# Fitting a minibinder to a charged site on a DUF3885 protein

A surface that mixes acidic, basic and aromatic side chains poses a chemical problem: its charged groups are already well solvated, so a binder must compensate for the water it displaces. Our target, a DUF3885 domain-containing protein from Brucellaceae, presents such a site to a 66-residue minibinder. The structures and binding outcomes here all come from computational prediction, and none is measured.

Target sequence: MRSTPFSQFWNSIYSGSLPLMYLLREEKRQQWVRFYALPEGKRYPSNVAEQQEVLERFNSIAAAIFNENEPLWLVSDTDTEKSATSKTLSFLRMGFKSSGIKTYFDNDGDKCKSRFLYKLDHWKSGAFDELFSLILHGKISGILFVNQKAQLFYVYDGGMDVILPDSLQLNHLKERFEQWRSPLLSGL

Starting binder sequence: MDEYMRLMRERPDLLYDWTPEELQEFIDWFDRMYPEGVFFDSQQFSAYRRARRLYREKKAAEESGQ

The two are predicted to dock like this:
């Protein structure tokens, strides 16, 4: 990534890591938890009531992590092969900026190139409902939220991934929202 | 297909066990599901890349292992 306000911030809290939750989840497994968007791991809502349930879950988890009006970086990524230009343009229209392209190796050792897109915003409950609606219907890619305390909240179509540096806070979050966690030993 | 969606999010490791034909079927599904202009994230793309690499490797092994 080029030197940008986001890259400088990110390197101050997670130097040597990329803002990609599927990689971070493995690197920081002991600090990670997943919550499902719907009961039984159902991926997409079938009606308005289920859509409201997903939005309630997204807002409830985020509100348990982030304080009202707290500064947040929103981060998304796109590949540089398929549909990269149209994805970039869509995110630019939503107020995101490009952090440039990074070449890296994934967990399989495959060489990858991704463009990172970022936006500085502030947490407010309900303020992201339109963005969440696009994500939960698979209309846009998932978005990583990160604050100054290095707390990570990633929203995708089907659920949420959270990484918290503080193990006591992580365990409290797990207990508070136990009914939304995966029943699998893996946590996935 | 819900099956492929779950695989990409939860069990992309299963791709290692798939035949070239099964891998091709997934790759073709992904290409139909995510034509130019349709969003997917790096995790989904990671599974797609893995499938393409495994397909190439397994096809090469079939051709040279005979």
């Amino acid at each position: 990534m080029r030197s940008t306000p986001f890259s400088q911030f990110w390197n101050s809290i997670y130097s040597g890591s990329l803002p990609l939750m599927y990689l971070l989840r493995e690197e920081k497994r002991q600090q990670w938890v997943r919550f499902y968007a719907l009961p039984e791991g159902k991926r997409y809502p079938s009606n308005v009531a289920e859509q409201q349930e997903v939005l309630e879950r997204f807002n409830s988890i985020a509100a348990a992590i982030f304080n009202e009006n707290e500064p947040l970086w929103l981060v998304s990524d796109t590949d540089t092969e398929k549909s990269a230009t149209s994805k970039t343009l869509s995110f630019l229209r939503m107020g995101f900026k490009s952090s440039g392209i990074k070449t890296y190796f994934d967990n399989d050792g495959d060489k990858c190139k991704s463009r990172f897109l970022y936006k500085l915003d502030h947490w407010k409950s309900g303020a992201f409902d339109e963005l969440f609606s696009l994500i939960l219907h698979g209309k846009i890619s998932g978005i990583l939220f990160v604050n100054q305390k290095a707390q990570l909240f990633y929203v995708y179509d089907g659920g949420m991934d959270v990484i918290l540096p503080d193990s006591l806070q992580l365990n409290h979050l797990k207990e508070r929202f136990e009914q939304w966690r995966s029943p699998l030993l893996s946590g996935l | 297909m819900d099956e492929y969606m779950r695989l990409m999010r939860e069990r992309p490791d299963l791709l290692y066990d798939w035949t070239p034909e099964e891998l091709q079927e997934f790759i073709d599904w992904f290409d139909r599901m995510y034509p130019e202009g349709v969003f997917f994230d790096s995790q989904q793309f990671s599974a797609y890349r893995r499938a393409r690499r495994l397909y190439r490797e397994k096809k090469a092994a079939e051709e040279s292992g005979q």

Each trial makes one or more replacements in the running best, initially the starting binder, and is judged against it.

## Helix 3 and the target's lysines

Q: Good or bad for predicted binding: Y to E at position 34?

A: Good, by a large margin. The starting binder has no reliably modelled placement, so there are no Y34 contacts to compare. The new E34, in binder helix 3, forms a salt bridge with target K87, rests against target K82 and S83, and hydrogen bonds to that serine's side chain and backbone. A carboxylate plausibly suits these lysines better than a neutral ring does. This design becomes the running best.

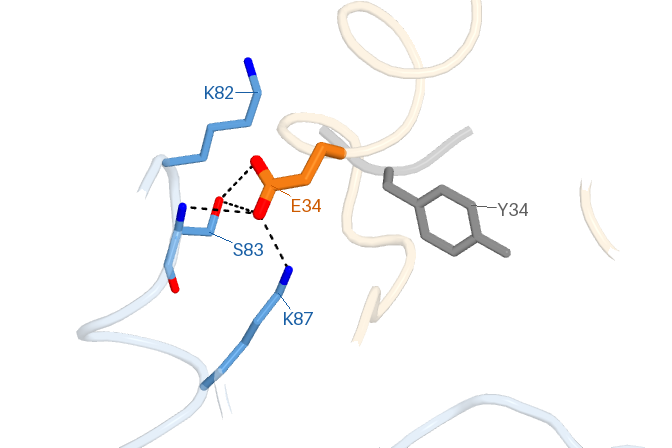
Y to E at position 34, with the old side chain gray, the new one orange, and target K82, S83 and K87 blue. Only one of the repeated predictions is pictured each time, with dashes for its possible hydrogen bonds; the text follows the consensus of the predictions, so the two can differ.

## Helix 4 and the loop before it

Q: Is the variant with Q to R at position 43 likely to gain or lose predicted affinity?

A: It is likely to lose a great deal. Binder Q43, in helix 4, lies against target Y22, whereas the arginine variant has no dependable placement. Target R25 is nearby, so repulsion between positive charges is a reasonable explanation.

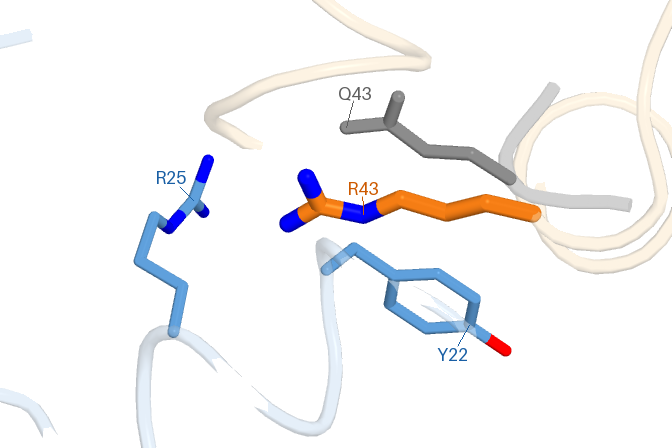
Q to R at position 43, with target Y22 and R25.

Q: Does F to Q at position 40 strengthen the binder's modelled hold on the target?

A: No, predicted binding gets much weaker. Binder F40, in the loop, only grazes target K87. Glutamine touches target K87, I140 and S141 and hydrogen bonds to the backbone of I140, while its own backbone pairs with that of target D79. However, the salt bridge from binder E34 to target K87 disappears. The new local contacts may come at the expense of a better arrangement nearby.

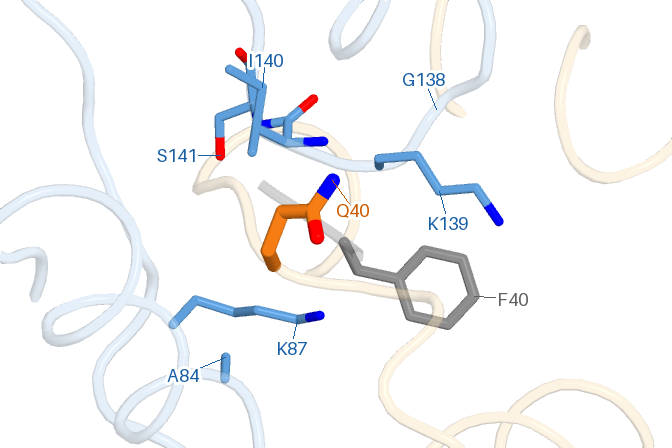
F to Q at position 40, with target residues including K87, I140 and S141.

Q: Is F to E at position 45 expected to improve binding, or is it a liability?

A: It is a serious predicted liability. Binder F45, in helix 4, leans on target D79 and K82, and with glutamate the complex is no longer modelled with confidence. The replacement removes a broad packing surface and probably puts a negative charge too near target D79.

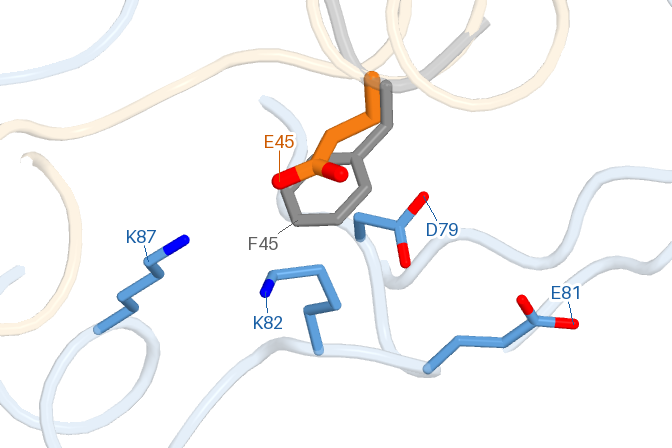
F to E at position 45, with target D79, E81, K82 and K87.

## Contacts across the helices

Q: Good or bad for predicted binding: R to P at position 6, R to K at position 9, Y to E at position 16 and F to M at position 30, together?

A: Very bad. In the running best, binder R6 hydrogen bonds to the backbone of target G41, and binder R9 forms a salt bridge with target D157. Binder Y16 hydrogen bonds to target D108, and binder F30 touches target K82. The variant has no convincing placement. Proline could disrupt helix 1, and glutamate could repel target D108, but no single replacement can be blamed.

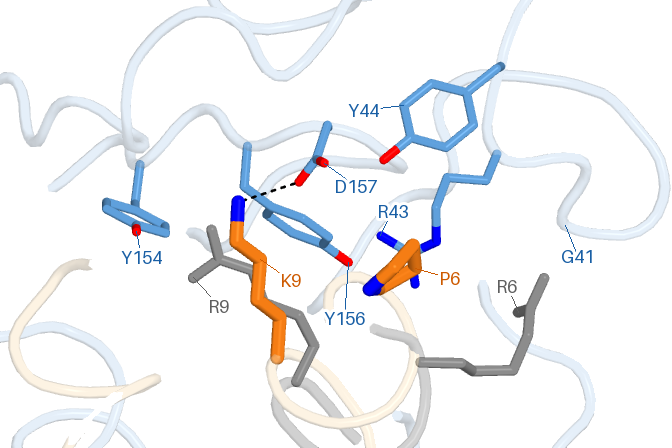
R to K at position 9 and R to P at position 6, with target residues including G41, R43, Y156 and D157.

Q: Is S to F at position 42 likely to raise or lower computed affinity?

A: It is likely to lower it sharply. Binder S42, in helix 4, hydrogen bonds to target D77 and S114. With phenylalanine, the binder's position becomes uncertain. The ring has no hydroxyl for those bonds and is probably too bulky for this polar spot.

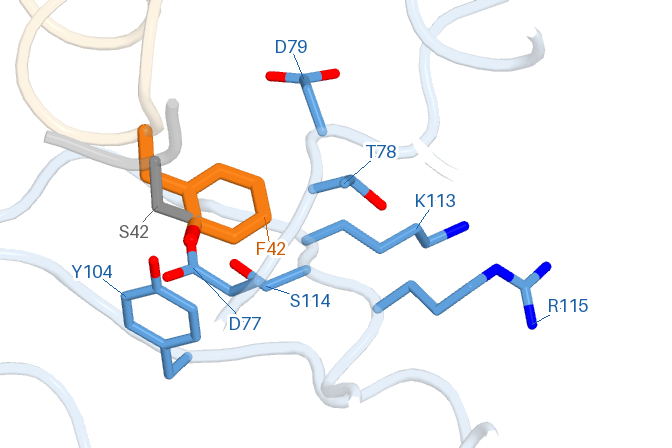
S to F at position 42, with target residues including D77, Y104 and S114.

Q: Does S to H at position 42 strengthen the predicted hold on the target?

A: No, modelled binding is far weaker. Like serine, histidine hydrogen bonds to target D77 and S114. It also bonds to target Y104 and touches target L20 and Y22. Yet the binder's backbone bond to target D77 is lost, as are the links from binder E10 to target R43 and binder Y16 to target D108. Accommodating a larger residue, even a polar one, may shift the whole binder.

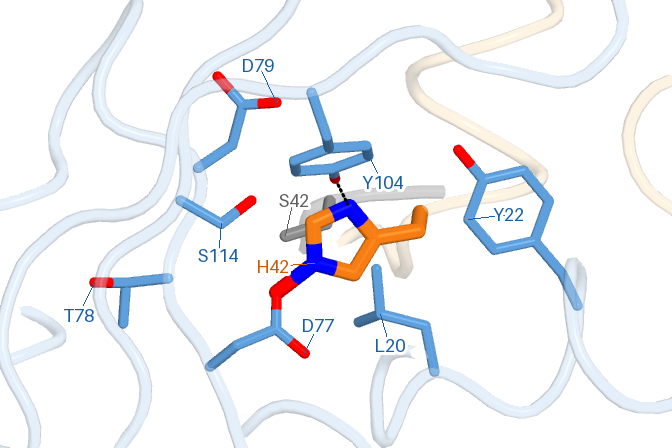
S to H at position 42, with target residues including Y22, D77, Y104 and S114.

Q: Do R to K at position 9, Y to R at position 16, S to R at position 42 and Y to D at position 48 together improve predicted binding, or are they a liability?

A: They are a major predicted liability. No trustworthy placement remains, where previously binder R9 met target D157, binder Y16 met target D108, binder S42 met target D77 and binder Y48 met target K82. Crowding at position 42 would agree with the previous two trials, although its effect is not isolated here.

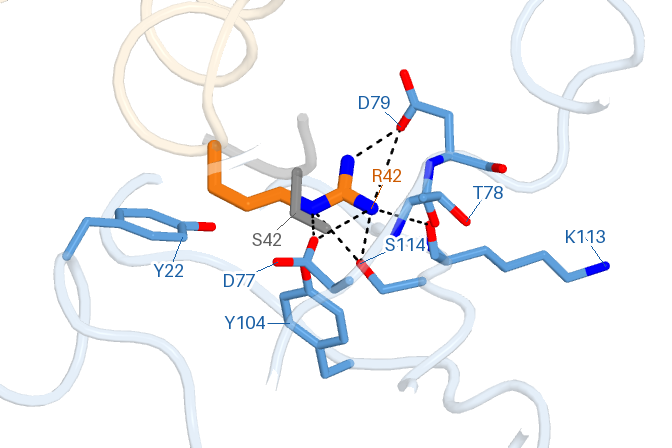
S to R at position 42, with target residues including D77, D79 and S114.

Q: Good or bad for modelled binding: R to G at position 49?

A: Bad, and markedly so. Binder R49 reaches from helix 4 to form salt bridges with target D79 and E81, while the glycine variant cannot be placed reliably. Glycine offers no charge to these acids and tends to loosen helices, and either effect could matter.

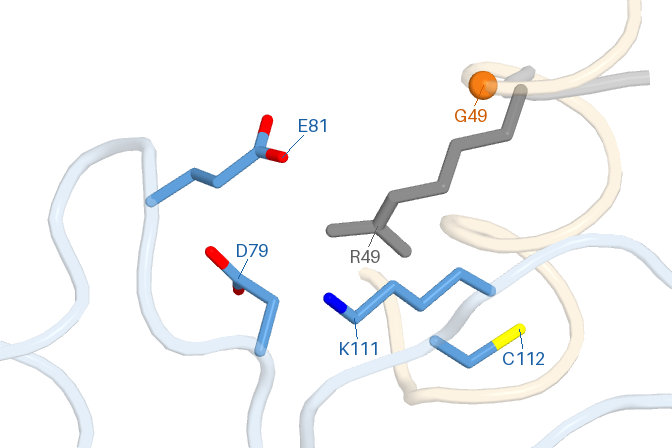
R to G at position 49, with target D79, E81, K111 and C112.

Q: Is the variant with Y to P at position 48 expected to gain or lose affinity?

A: It is expected to lose heavily. Binder Y48 lies against target K82, but proline makes no lasting target contact. That lysine also loses its packing with binder F30 and its salt bridge with binder D31, although binder F40 gains contacts. Proline lacks the backbone hydrogen that a helix needs, so it may distort helix 4. The running best still carries only the replacement at position 34.

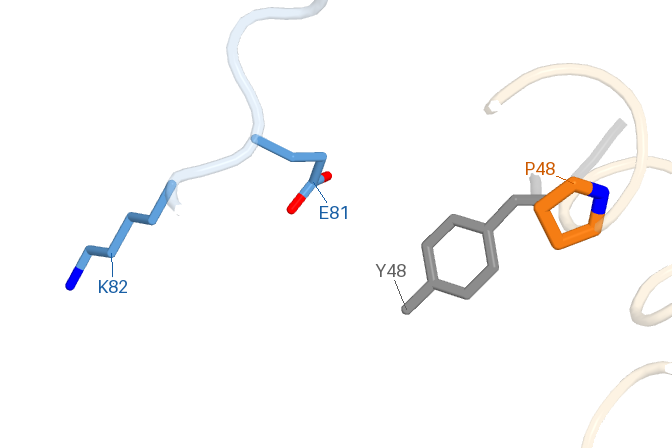
Y to P at position 48, with target E81 and K82.

## Around target Y22 and the G138 loop

Q: Does Q to E at position 43 strengthen the binder's computed hold on the target?

A: Yes, it greatly strengthens predicted binding. Glutamate keeps glutamine's packing against target Y22 and adds salt bridges with target R25 and R34. These apparently outweigh both the nearby negative charge of target D161 and the lost contact between binder Y16 and target D108. Since glutamate and glutamine are similar in size, and arginine fares poorly here, charge is the likely cause. This design becomes the running best.

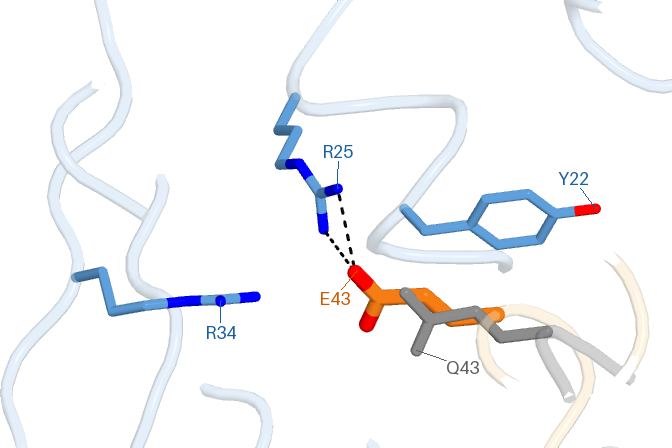
Q to E at position 43, with target Y22, R25 and R34.

Q: Does F to Q at position 39 improve predicted binding, or is it a liability?

A: Neither, as the prediction is about neutral. Binder F39, in the loop, touches target K87, F91, K139, I140 and S141. Glutamine gives up target F91 and S141 but keeps the others, along with a hydrogen bond between its backbone and that of target G138. The ring therefore seems dispensable. The running best stays unchanged.

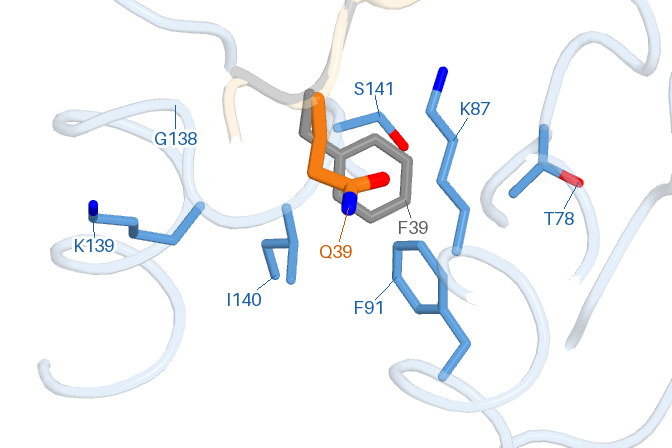
F to Q at position 39, with target residues including K87, F91, G138 and I140.

Q: Good or bad for predicted binding: P to K at position 35, V to F at position 38, F to Q at position 39 and Q to N at position 44, together?

A: Good. Binder V38 only brushes target K87 and G138, whereas F38 settles against that glycine. Binder Q39 keeps the backbone bond to target G138 and also packs there. Neither residue at position 35 contacts the target steadily, and binder N44 loses glutamine's faint contacts with target R43 and D157. Closer loop packing or the removal of proline from helix 3 might help, but the credit belongs to the group. All four replacements enter the running best.

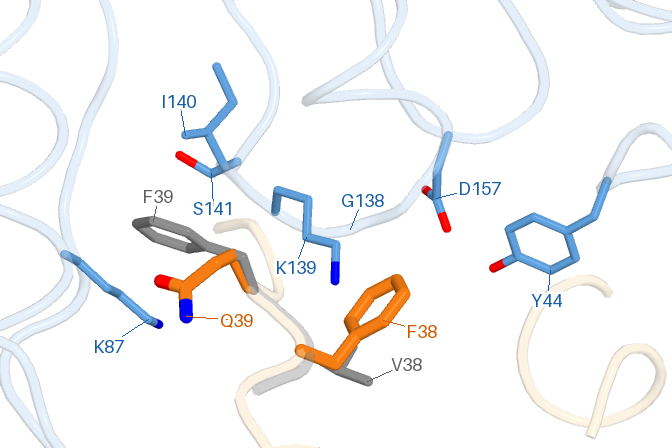
F to Q at position 39 and V to F at position 38, with target residues including K87, G138, K139 and I140.

Q: Is a variant with R to Q at position 9, F to Y at position 40, E to G at position 43 and F to Y at position 45 likely to gain or lose modelled affinity?

A: A large loss is predicted. Binder Q9 makes a hydrogen bond to target D157 where arginine made a salt bridge. Binder G43 hardly reaches target Y22 and loses the bridges to target R25 and R34. The tyrosines behave much like the phenylalanines, with glancing contacts at position 40 and the same packing partners at position 45. Lost charge pairing is the most plausible cause, though the effects cannot be separated. The running best is retained.

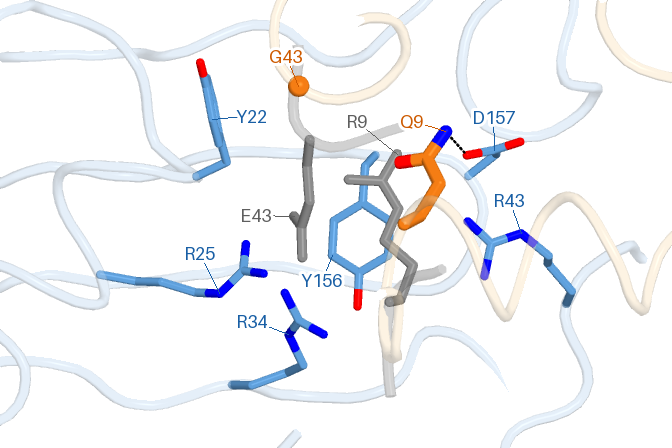
R to Q at position 9 and E to G at position 43, with target residues including R25, R34 and D157.

Q: Does S to Y at position 46 strengthen the predicted hold on the target?

A: No, computed binding stays roughly where it was. Binder S46, in helix 4, touches target Y22 and hydrogen bonds to target D106. Tyrosine spreads across target Y22, D106, N107 and D108 and bonds to D108 instead. Meanwhile, binder R49 swaps its salt bridge with target E81 for one with target D106, and binder S42 loses its bond to target D77. Gains and losses seem to cancel, and the serine stays.

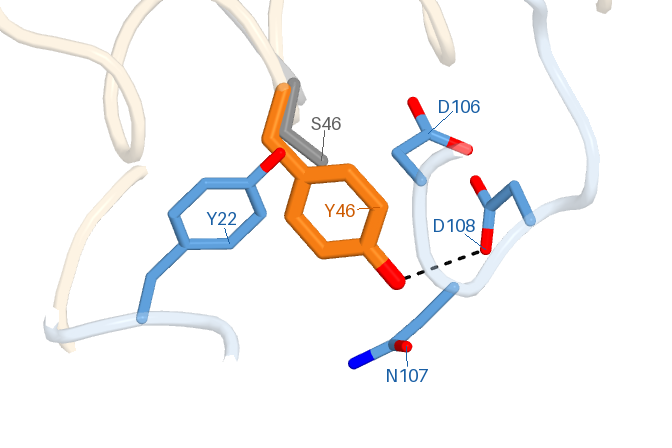
S to Y at position 46, with target Y22, D106, N107 and D108.

## The whole interface

The best design overall carries E34, K35, F38, Q39, E43 and N44. It is predicted to bind far better than the starting binder, and its interface is modelled with confidence.

Final binder sequence: MDEYMRLMRERPDLLYDWTPEELQEFIDWFDRMEKEGFQFDSENFSAYRRARRLYREKKAAEESGQ

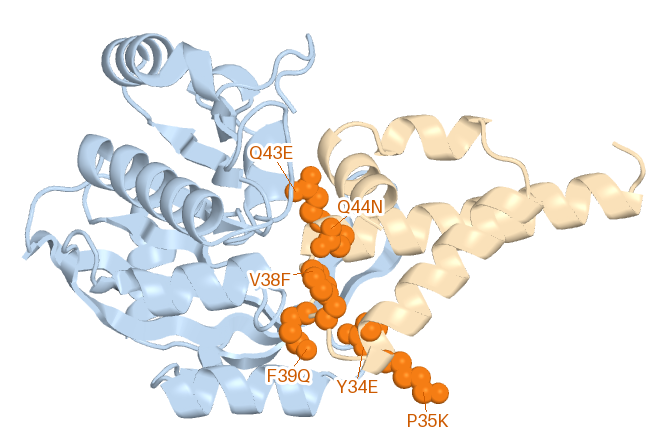
The final complex, with the target pale blue, the binder pale orange, and side chains that differ from the start as orange spheres.

For this target, the predictions favor matching charge patch by patch. The clearest cases are glutamate at binder position 34, facing target K87, glutamate at binder position 43, facing target R25 and R34, and arginine at binder position 49, facing target D79 and E81. Binder R9 pairs with target D157, though it is never replaced alone. Binder D31, R50, R52 and R53 add salt bridges whose importance is untested.

Between these charges, the predictions favor a small hydrogen-bonding serine at binder position 42, and the rings of binder F45 and Y48 against target K82. They prefer phenylalanine to glutamine at binder position 40, despite its slight contact. There is more freedom at binder position 39, which accepts phenylalanine or glutamine, and position 46, which accepts serine or tyrosine.

On the binder, the predictions argue against bulk at position 42, a positive charge at 43, an acid at 45, proline at 48 and glycine at 49. They also caution against pursuing extra local contacts that cost established pairings elsewhere.